# Fitting a nanobody to an archaeal PRC-barrel protein

The target, a PRC-barrel domain-containing protein from Archaea: MASFSSEIIGRDVVDLEGAMFGVVTDLRLTPTTGVLTHVLVQHTPEIDPERLPWSTRNGIVEVPVSEVDRIANFVHLRR

The starting nanobody: QLQLQESGPGLVKPSETLSLTCTVSGGSVSDSDYDWGWIRQPPGKGLEWIGHIDHSGRTKYNPSLENRVTISVDTSKNQFSLKLSSVTAADTAVYYCARRRVYIRSFLNAKYRGQGTLVTVSS

Predicted starting complex, target first:
Amino acid sequence: MASFSSEIIGRDVVDLEGAMFGVVTDLRLTPTTGVLTHVLVQHTPEIDPERLPWSTRNGIVEVPVSEVDRIANFVHLRR
Amino acid sequence: QLQLQESGPGLVKPSETLSLTCTVSGGSVSDSDYDWGWIRQPPGKGLEWIGHIDHSGRTKYNPSLENRVTISVDTSKNQFSLKLSSVTAADTAVYYCARRRVYIRSFLNAKYRGQGTLVTVSS
């Protein structure tokens, strides 16, 4: 099922425990194929980016799409 | 499914060592995604973080308590423990063990913690 990026950008992100992780700021695709690779997330102050398994720059976490469990009212992370 | 259960004496004499064990079921103390910690709530006061231990055995303690605190893990029993030495009446509190995801800064809002056990320091 397809959706518009405008419906996902701005959506809250929660971790496996349901804790607030951040807000979607952008989506990353491979330009030649159009395949979504990452969800870019502005993390909350409660998150220590040095302890994340994913790259972070200026508070923006690059979450691989493989780490997204489902997208509903929230973007739910697998971990 | 994950369950944390505190155990240990409910009464400790002043100057002695408070010793508690947390038994973990439905998860593993060796899981590198989590830290395992102790918090307490003295009567009529807020929650206080005591310290935590990670999967590799590295510890971090509240500076106000660090001279008296030891936290250790026993992977064979899937347990971690707290020893607090030289206790006084000020150490009377409900003690909780808790699990925190490694990237979350605070234990005080940990979703997974035990029911708590009251430890009274009294002559």
């Amino acid at each position: 099922m397809a959706s518009f990026s405008s419906e996902i950008i701005g959506r809250d992100v929660v971790d496996l425990e349901g804790a607030m992780f951040g807000v979607v700021t952008d989506l990353r695709l491979t330009p030649t194929t159009g395949v979504l690779t990452h969800v870019l997330v502005q993390h909350t102050p409660e998150i220590d980016p040095e302890r994340l398994p994913w790259s972070t720059r200026n508070g923006i976490v690059e979450v691989p799409v493989s780490e997204v469990d489902r997208i509903a009212n929230f973007v739910h992370l697998r971990r | 499914q994950l369950q944390l259960q505190e155990s240990g004496p409910g009464l400790v004499k002043p100057s002695e060592t408070l010793s508690l064990t947390c038994t973990v079921s439905g998860g593993s103390v060796s899981d590198s995604d989590y830290d395992w910690g102790w918090i307490r709530q003295p009567p009529g006061k807020g929650l206080e973080w005591i310290g935590h231990i990670d999967h590799s055995g590295r510890t971090k303690y509240n500076p106000s308590l660090e001279n008296r605190v030891t936290i250790s893990v026993d992977t064979s029993k899937n347990q971690f423990s707290l020893k607090l030495s030289s206790v006084t009446a000020a150490d009377t509190a409900v003690y909780y063990c808790a699990r925190r995801r490694v990237y979350i800064r605070s234990f005080l809002n940990a979703k997974y913690r035990g029911q708590g056990t009251l430890v009274t320091v009294s002559s």

The site consists mostly of loops. One stretch of the target carries the acidic D15 and E17 and leads into a strand at F21. Another runs from T44 to P53, mixing the acidic E46 and D48 with the hydrophobic I47 and L52 and a helical turn bearing R51. The target's last residue, R79, lies nearby. The binder meets this surface mainly through its CDR3 loop, with help from CDR1. Numbering is sequential along each chain, not by an antibody scheme.

All structures and binding effects here come from computation, not measurement. Each round starts from the best design so far and is judged against it, and only improvements carry forward.

## CDR3 and the target's loops

Round 1 tries I104Y, replacing an isoleucine that only grazes the target's E46 and I47. The change seems to hurt predicted binding. The tyrosine rests against both residues and hydrogen-bonds to the target's D15, but the binder's Y103 loses its own bond to D15, and V102 stops packing against the target's R51. The ring may win its place at its neighbours' expense.

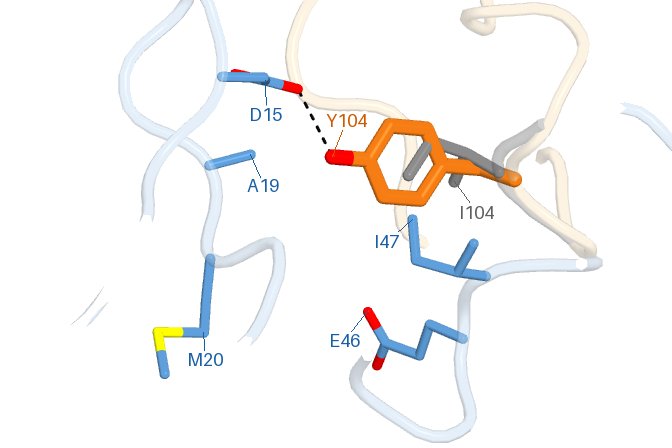
I104Y beside the target's D15, E46 and I47, with the old side chain in gray, the new one in orange and target residues in blue. In every panel, a dashed line is a polar contact in that particular model; only those that persist from model to model count as bonds in the text.

Round 2 pairs R101E with V102D. R101 lies against the target's E17, while V102 touches the target's R51 and bonds to it through the backbone. When you put both into the binder, predicted affinity falls sharply. No reliable bound arrangement emerges. Repulsion between the new acids and the target's acidic loops is plausible, though this round cannot separate the two changes.

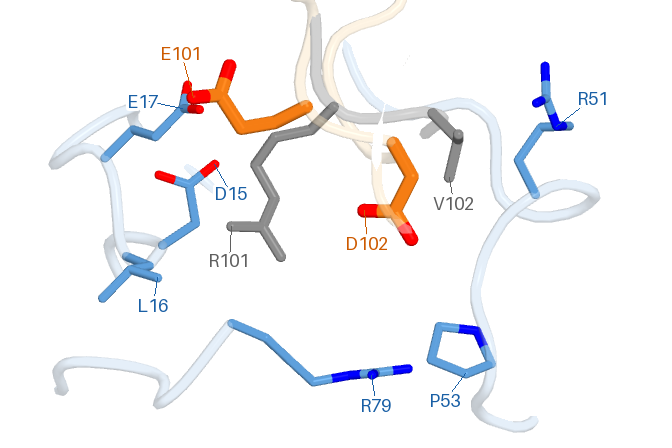
R101E and V102D laid onto the earlier design's pose, near the target's D15, E17, R51 and R79.

Round 3 makes Y103L. The tyrosine nestles among the target's F21, I47, R51 and L52, hydrogen-bonds to D15 and pairs backbones with D48. With leucine there, the complex is expected to be much less stable. The variant has no dependable pose, and leucine is probably too small to cover the surface that the ring does.

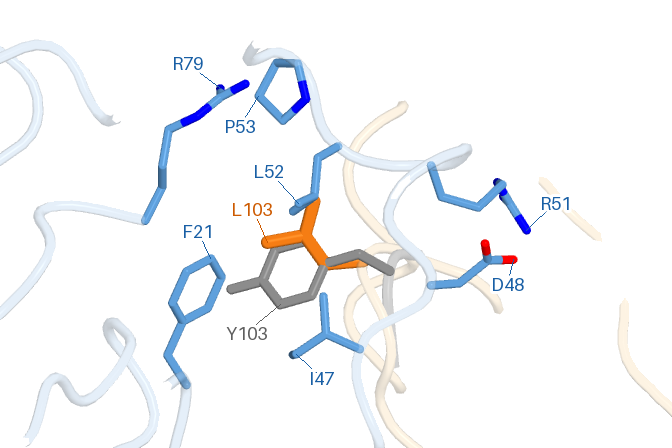
Y103L laid onto the earlier design's pose, among the target's F21, I47, D48, R51 and L52.

Round 4 tests R105T. The arginine runs along the target's E46, I47 and D48, hydrogen-bonding to the backbone from P45 to I47. Upon this change, the complex is predicted to form far less readily. Where the binder would sit becomes uncertain, and a short, branched threonine likely cannot follow the loop as arginine does.

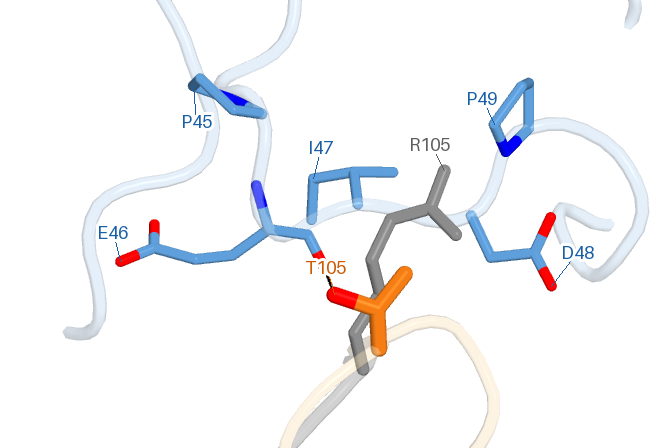
R105T alongside the target's residues P45 to P49.

Round 5 brings I104T, again replacing the isoleucine that skims the target's E46 and I47. In this variant, modelled recognition of the target is poorer than in the best design so far. Threonine touches the same residues just as lightly, so the contacts do not explain the loss.

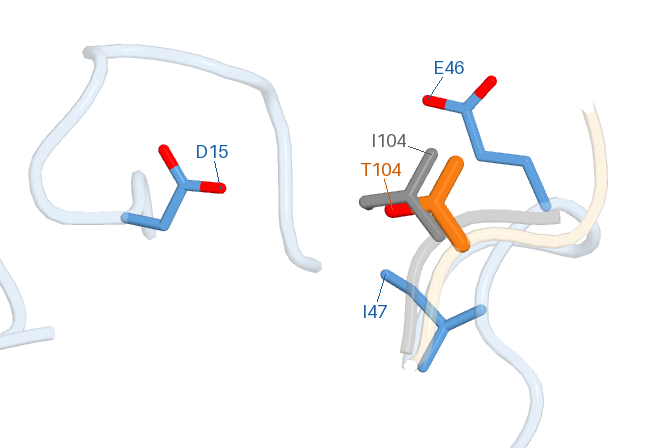
I104T near the target's D15, E46 and I47.

## CDR1 and the target's arginines

Round 6 combines D35Y and V102I. Both positions face the target's R51, D35 with a salt bridge and V102 with packing and a backbone hydrogen bond. Together the changes appear to weaken computed binding. Y35 offers a hydrogen bond in place of the charge pair, and I102 hardly reaches R51. These losses may outweigh the relief of no longer having the binder's R100 close to that like charge.

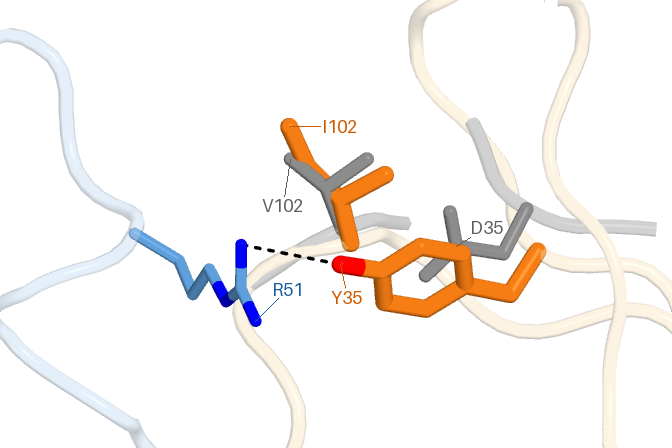
V102I and D35Y around the target's R51.

Round 7 introduces D33P, where the aspartate has only a faint contact with the target's R79. Put proline here and predicted affinity drops. The model cannot place the variant with confidence. So light a contact explains little, but proline's rigid backbone may distort CDR1.

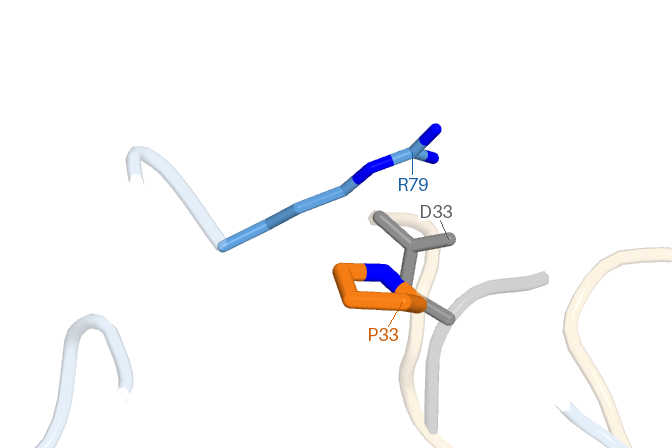
D33P with the target's R79.

## Around the target's D15 and E17

Round 8 makes R101L and V102A, at the positions resting on the target's E17 and R51 respectively. If the binder acquires both, the complex is expected to be about as stable as before, so neither is kept. L101 spreads across the target's D15, L16 and E17, and A102 retains the backbone bond to R51. The binder's Y103 trades its D15 bond for contact with the target's R79. Position 101 apparently can do without a positive charge.

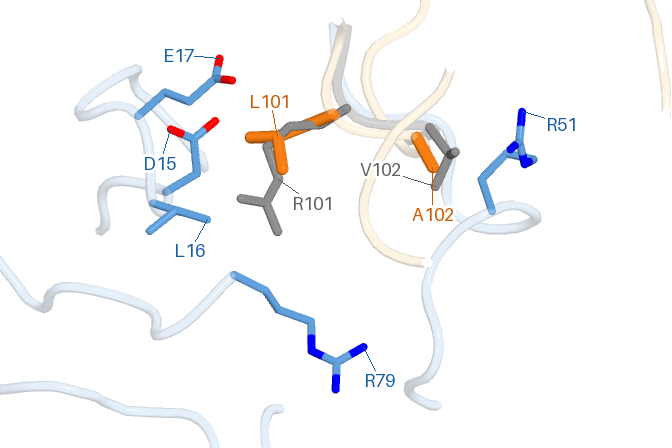
R101L and V102A with the target's D15, L16, E17, R51 and R79.

Round 9 tries R101D alone, again removing the arginine next to the target's E17. After this change, the modelled complex forms much less readily. There is no trustworthy pose to inspect, but an acid so near the target's D15 and E17 would probably be repelled, which also fits round 2.

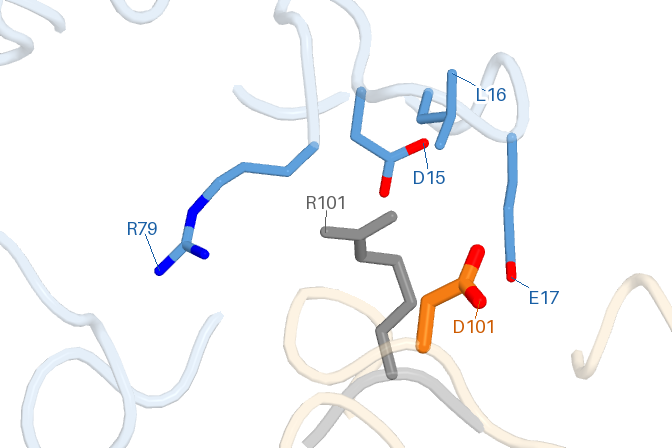
R101D laid onto the earlier design's pose, beside the target's D15, L16, E17 and R79.

Round 10 tests I104R, at the position lightly brushing the target's E46 and I47. Predicted recognition improves, and this variant becomes the best design so far. The arginine packs against both residues, forms a salt bridge with the target's D15 and hydrogen-bonds to the backbone of A19 and M20. The binder's R105 and S106 also gain backbone bonds to the target's E46. Long reach ending in a positive charge likely supplies what tyrosine and threonine cannot.

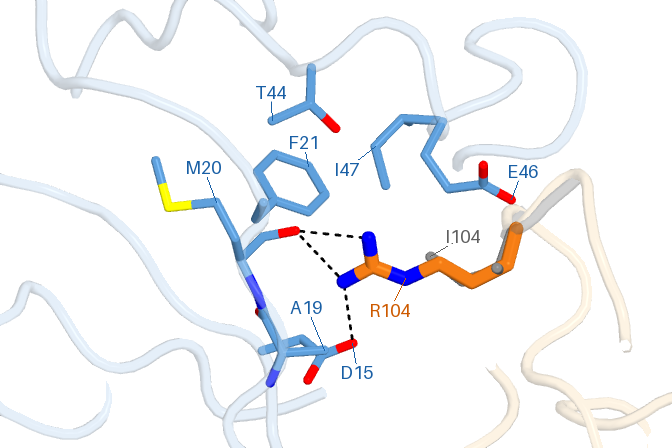
I104R among the target's D15, A19, M20, E46 and I47.

Round 11 pairs R101K with Y103F. R101 now touches the target's E17 and R79, while Y103 sits in its hydrophobic patch and hydrogen-bonds to the target's D15 and the backbone of R79. The pair seems to matter little for predicted binding and is set aside. F103 keeps the ring's packing without those bonds, K101 bonds to the R79 backbone, and the binder's S106 lets go of the target's E46. This suggests that the ring at 103 matters more than its hydroxyl.

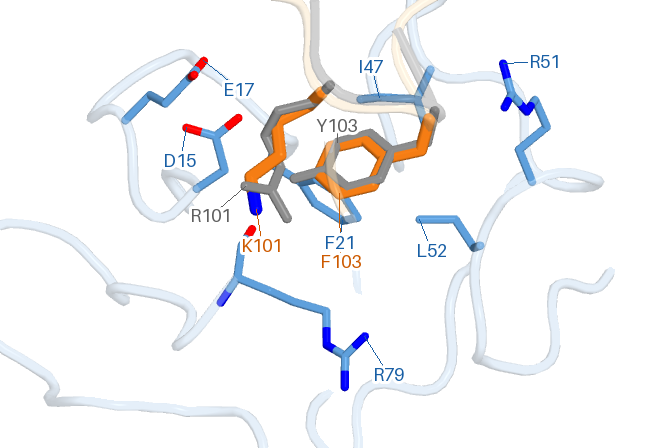
Y103F and R101K with the target's D15, E17, F21, I47, R51, L52 and R79.

Round 12 combines R101H and S106I. R101 leans on the target's E17 and R79, and the backbone of S106 bonds to the target's E46. When both go into the binder, computed affinity falls steeply. H101 only grazes R79, I106 finds no lasting contact, and the binder's R105 loses a backbone bond to E46. The loop seems to loosen at both positions, and either change could be responsible.

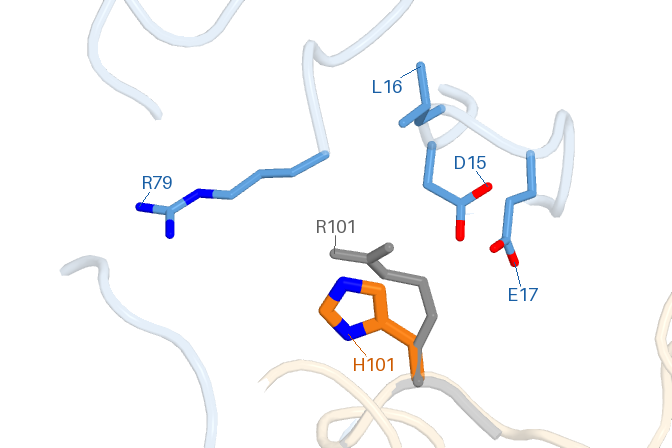
R101H beside the target's D15, L16, E17 and R79.

## Along the target's P45 to P53

Round 13 makes V102A and Y103W. V102 rests on the target's R51, while Y103 lies among the target's F21, I47, R51 and L52 and bonds to D15 and R79. With both changes, the complex is expected to be more stable, and both carry forward. W103 gives up those side-chain bonds but extends the packing to the target's P53, W54 and R79. A102 keeps its backbone bond, and the binder's D33 gains a salt bridge with R79. The broader ring is a plausible cause, though the smaller neighbour may also contribute.

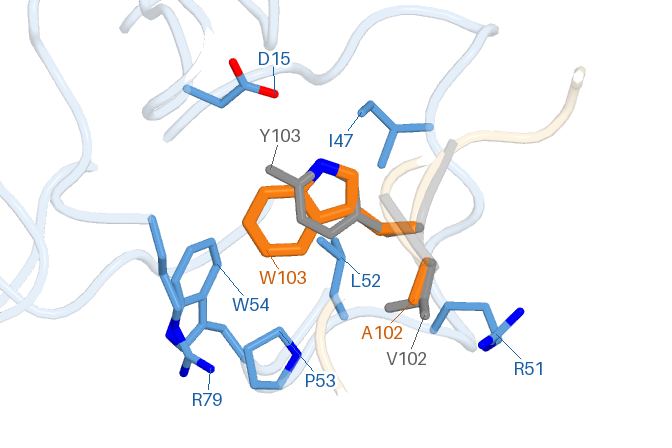
Y103W and V102A with the target's I47, R51, L52, P53, W54 and R79.

Round 14 tries D35E, lengthening the acid that pairs with the target's R51. Upon this change, the complex is predicted to form less readily. The salt bridge survives, so the contacts leave the result unexplained. The more flexible glutamate may cost more to hold in place.

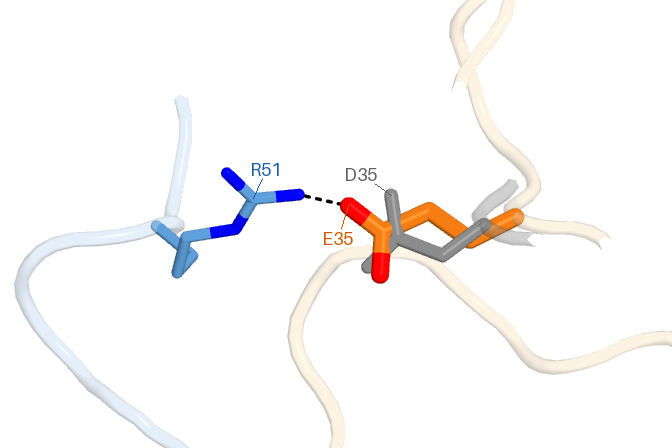
D35E facing the target's R51.

Round 15 introduces R105N, replacing the arginine that tracks the target's loop from P45 to D48. Modelled recognition is poorer than in the best design so far. Asparagine bonds to the backbone of P45 and E46 but no longer engages I47 or D48, and the binder's W103 slips off the target's F21 and W54. As with threonine, the shorter side chain probably covers too little of the loop.

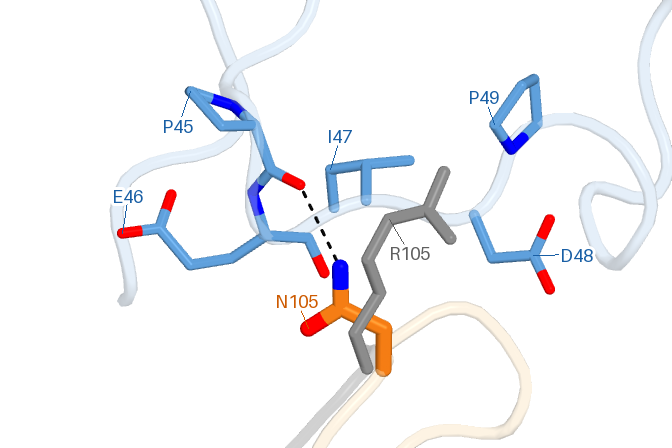
R105N along the target's residues P45 to P49.

## The surface around the target's E17

Round 16 makes R101F, where the arginine lies against the target's E17 and R79. The change seems to help predicted binding and is kept. Phenylalanine covers both residues and the target's D15, and the binder's K111 now packs against E17, although W103 loses touch with the target's F21, I47 and W54. A broad, nonpolar ring may suit this spot because it can pack between acids and an arginine without being repelled by either.

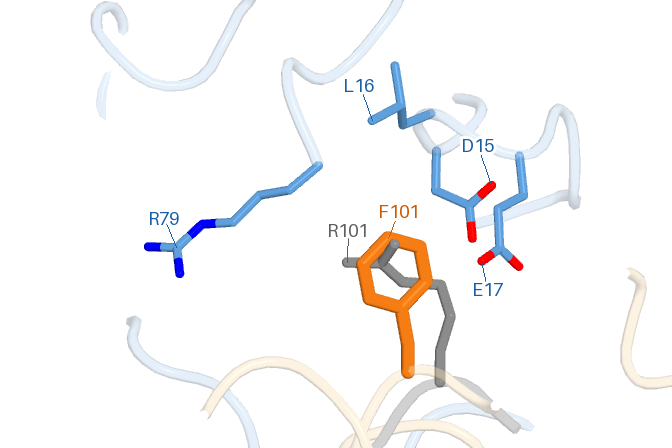
R101F among the target's D15, L16, E17 and R79.

Round 17 combines R99L and R105Y. R99 forms a salt bridge with the target's E17, and R105 bonds to the target's backbone from P45 to I47. Put both into the binder and predicted affinity plunges. L99 makes no sustained contact, Y105 lies along the loop without hydrogen bonds, and the binder's R104 loses its bond to the target's A19. Packing apparently cannot replace these polar links, though each change's share is unknown.

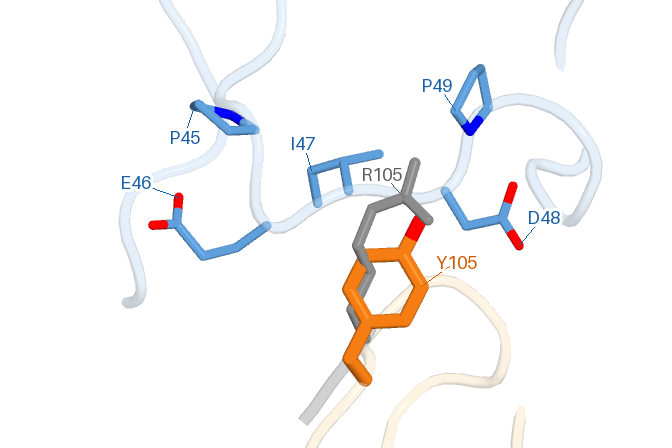
R105Y next to the target's residues P45 to P49.

Round 18 tests Y34I, at a CDR1 tyrosine that just brushes the target's E17. With isoleucine there, the complex is expected to be less stable. I34 has no consistent contact with the target. That small loss hardly explains the result, and the ring may instead help support the binder's own loops.

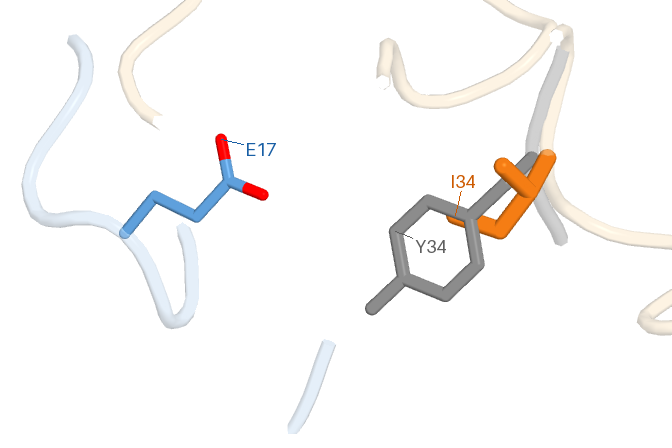
Y34I with the target's E17.

## The whole interface

The best design overall comes from round 16. It carries R101F, V102A, Y103W and I104R, and its predicted binding is far better than the starting nanobody's, with a confidently modelled interface.

Its sequence: QLQLQESGPGLVKPSETLSLTCTVSGGSVSDSDYDWGWIRQPPGKGLEWIGHIDHSGRTKYNPSLENRVTISVDTSKNQFSLKLSSVTAADTAVYYCARRFAWRRSFLNAKYRGQGTLVTVSS

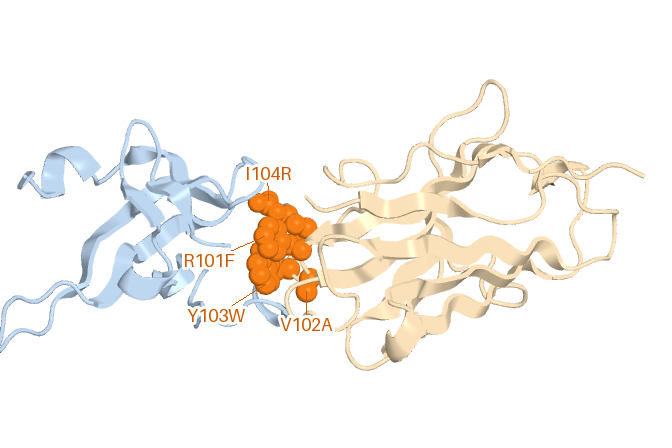
The whole final complex, with the target in pale blue, the binder in pale orange and side chains that differ from the start as orange spheres.

The predictions favor a CDR3 that combines aromatic rings with well-placed arginines. Binder position 101 does best with phenylalanine across the target's D15, E17 and R79. Position 103 calls for a large ring against the target's R51, L52 and P53, with tryptophan doing best in the company of a small alanine at 102. Arginine suits position 99 for the target's E17, position 104 for D15 and the nearby backbone, and position 105 for the backbone from P45 to I47. In CDR1, the models favor aspartates at 33 and 35, opposite the target's R79 and R51, with tyrosine between them.

The same predictions argue against an acid at 101, leucine in place of the ring at 103, tyrosine or threonine at 104, shorter side chains at 105 and proline at 33. Even a change that preserves a salt bridge, such as D35E, can cost predicted affinity, so a side chain needs the appropriate reach as well as the appropriate charge.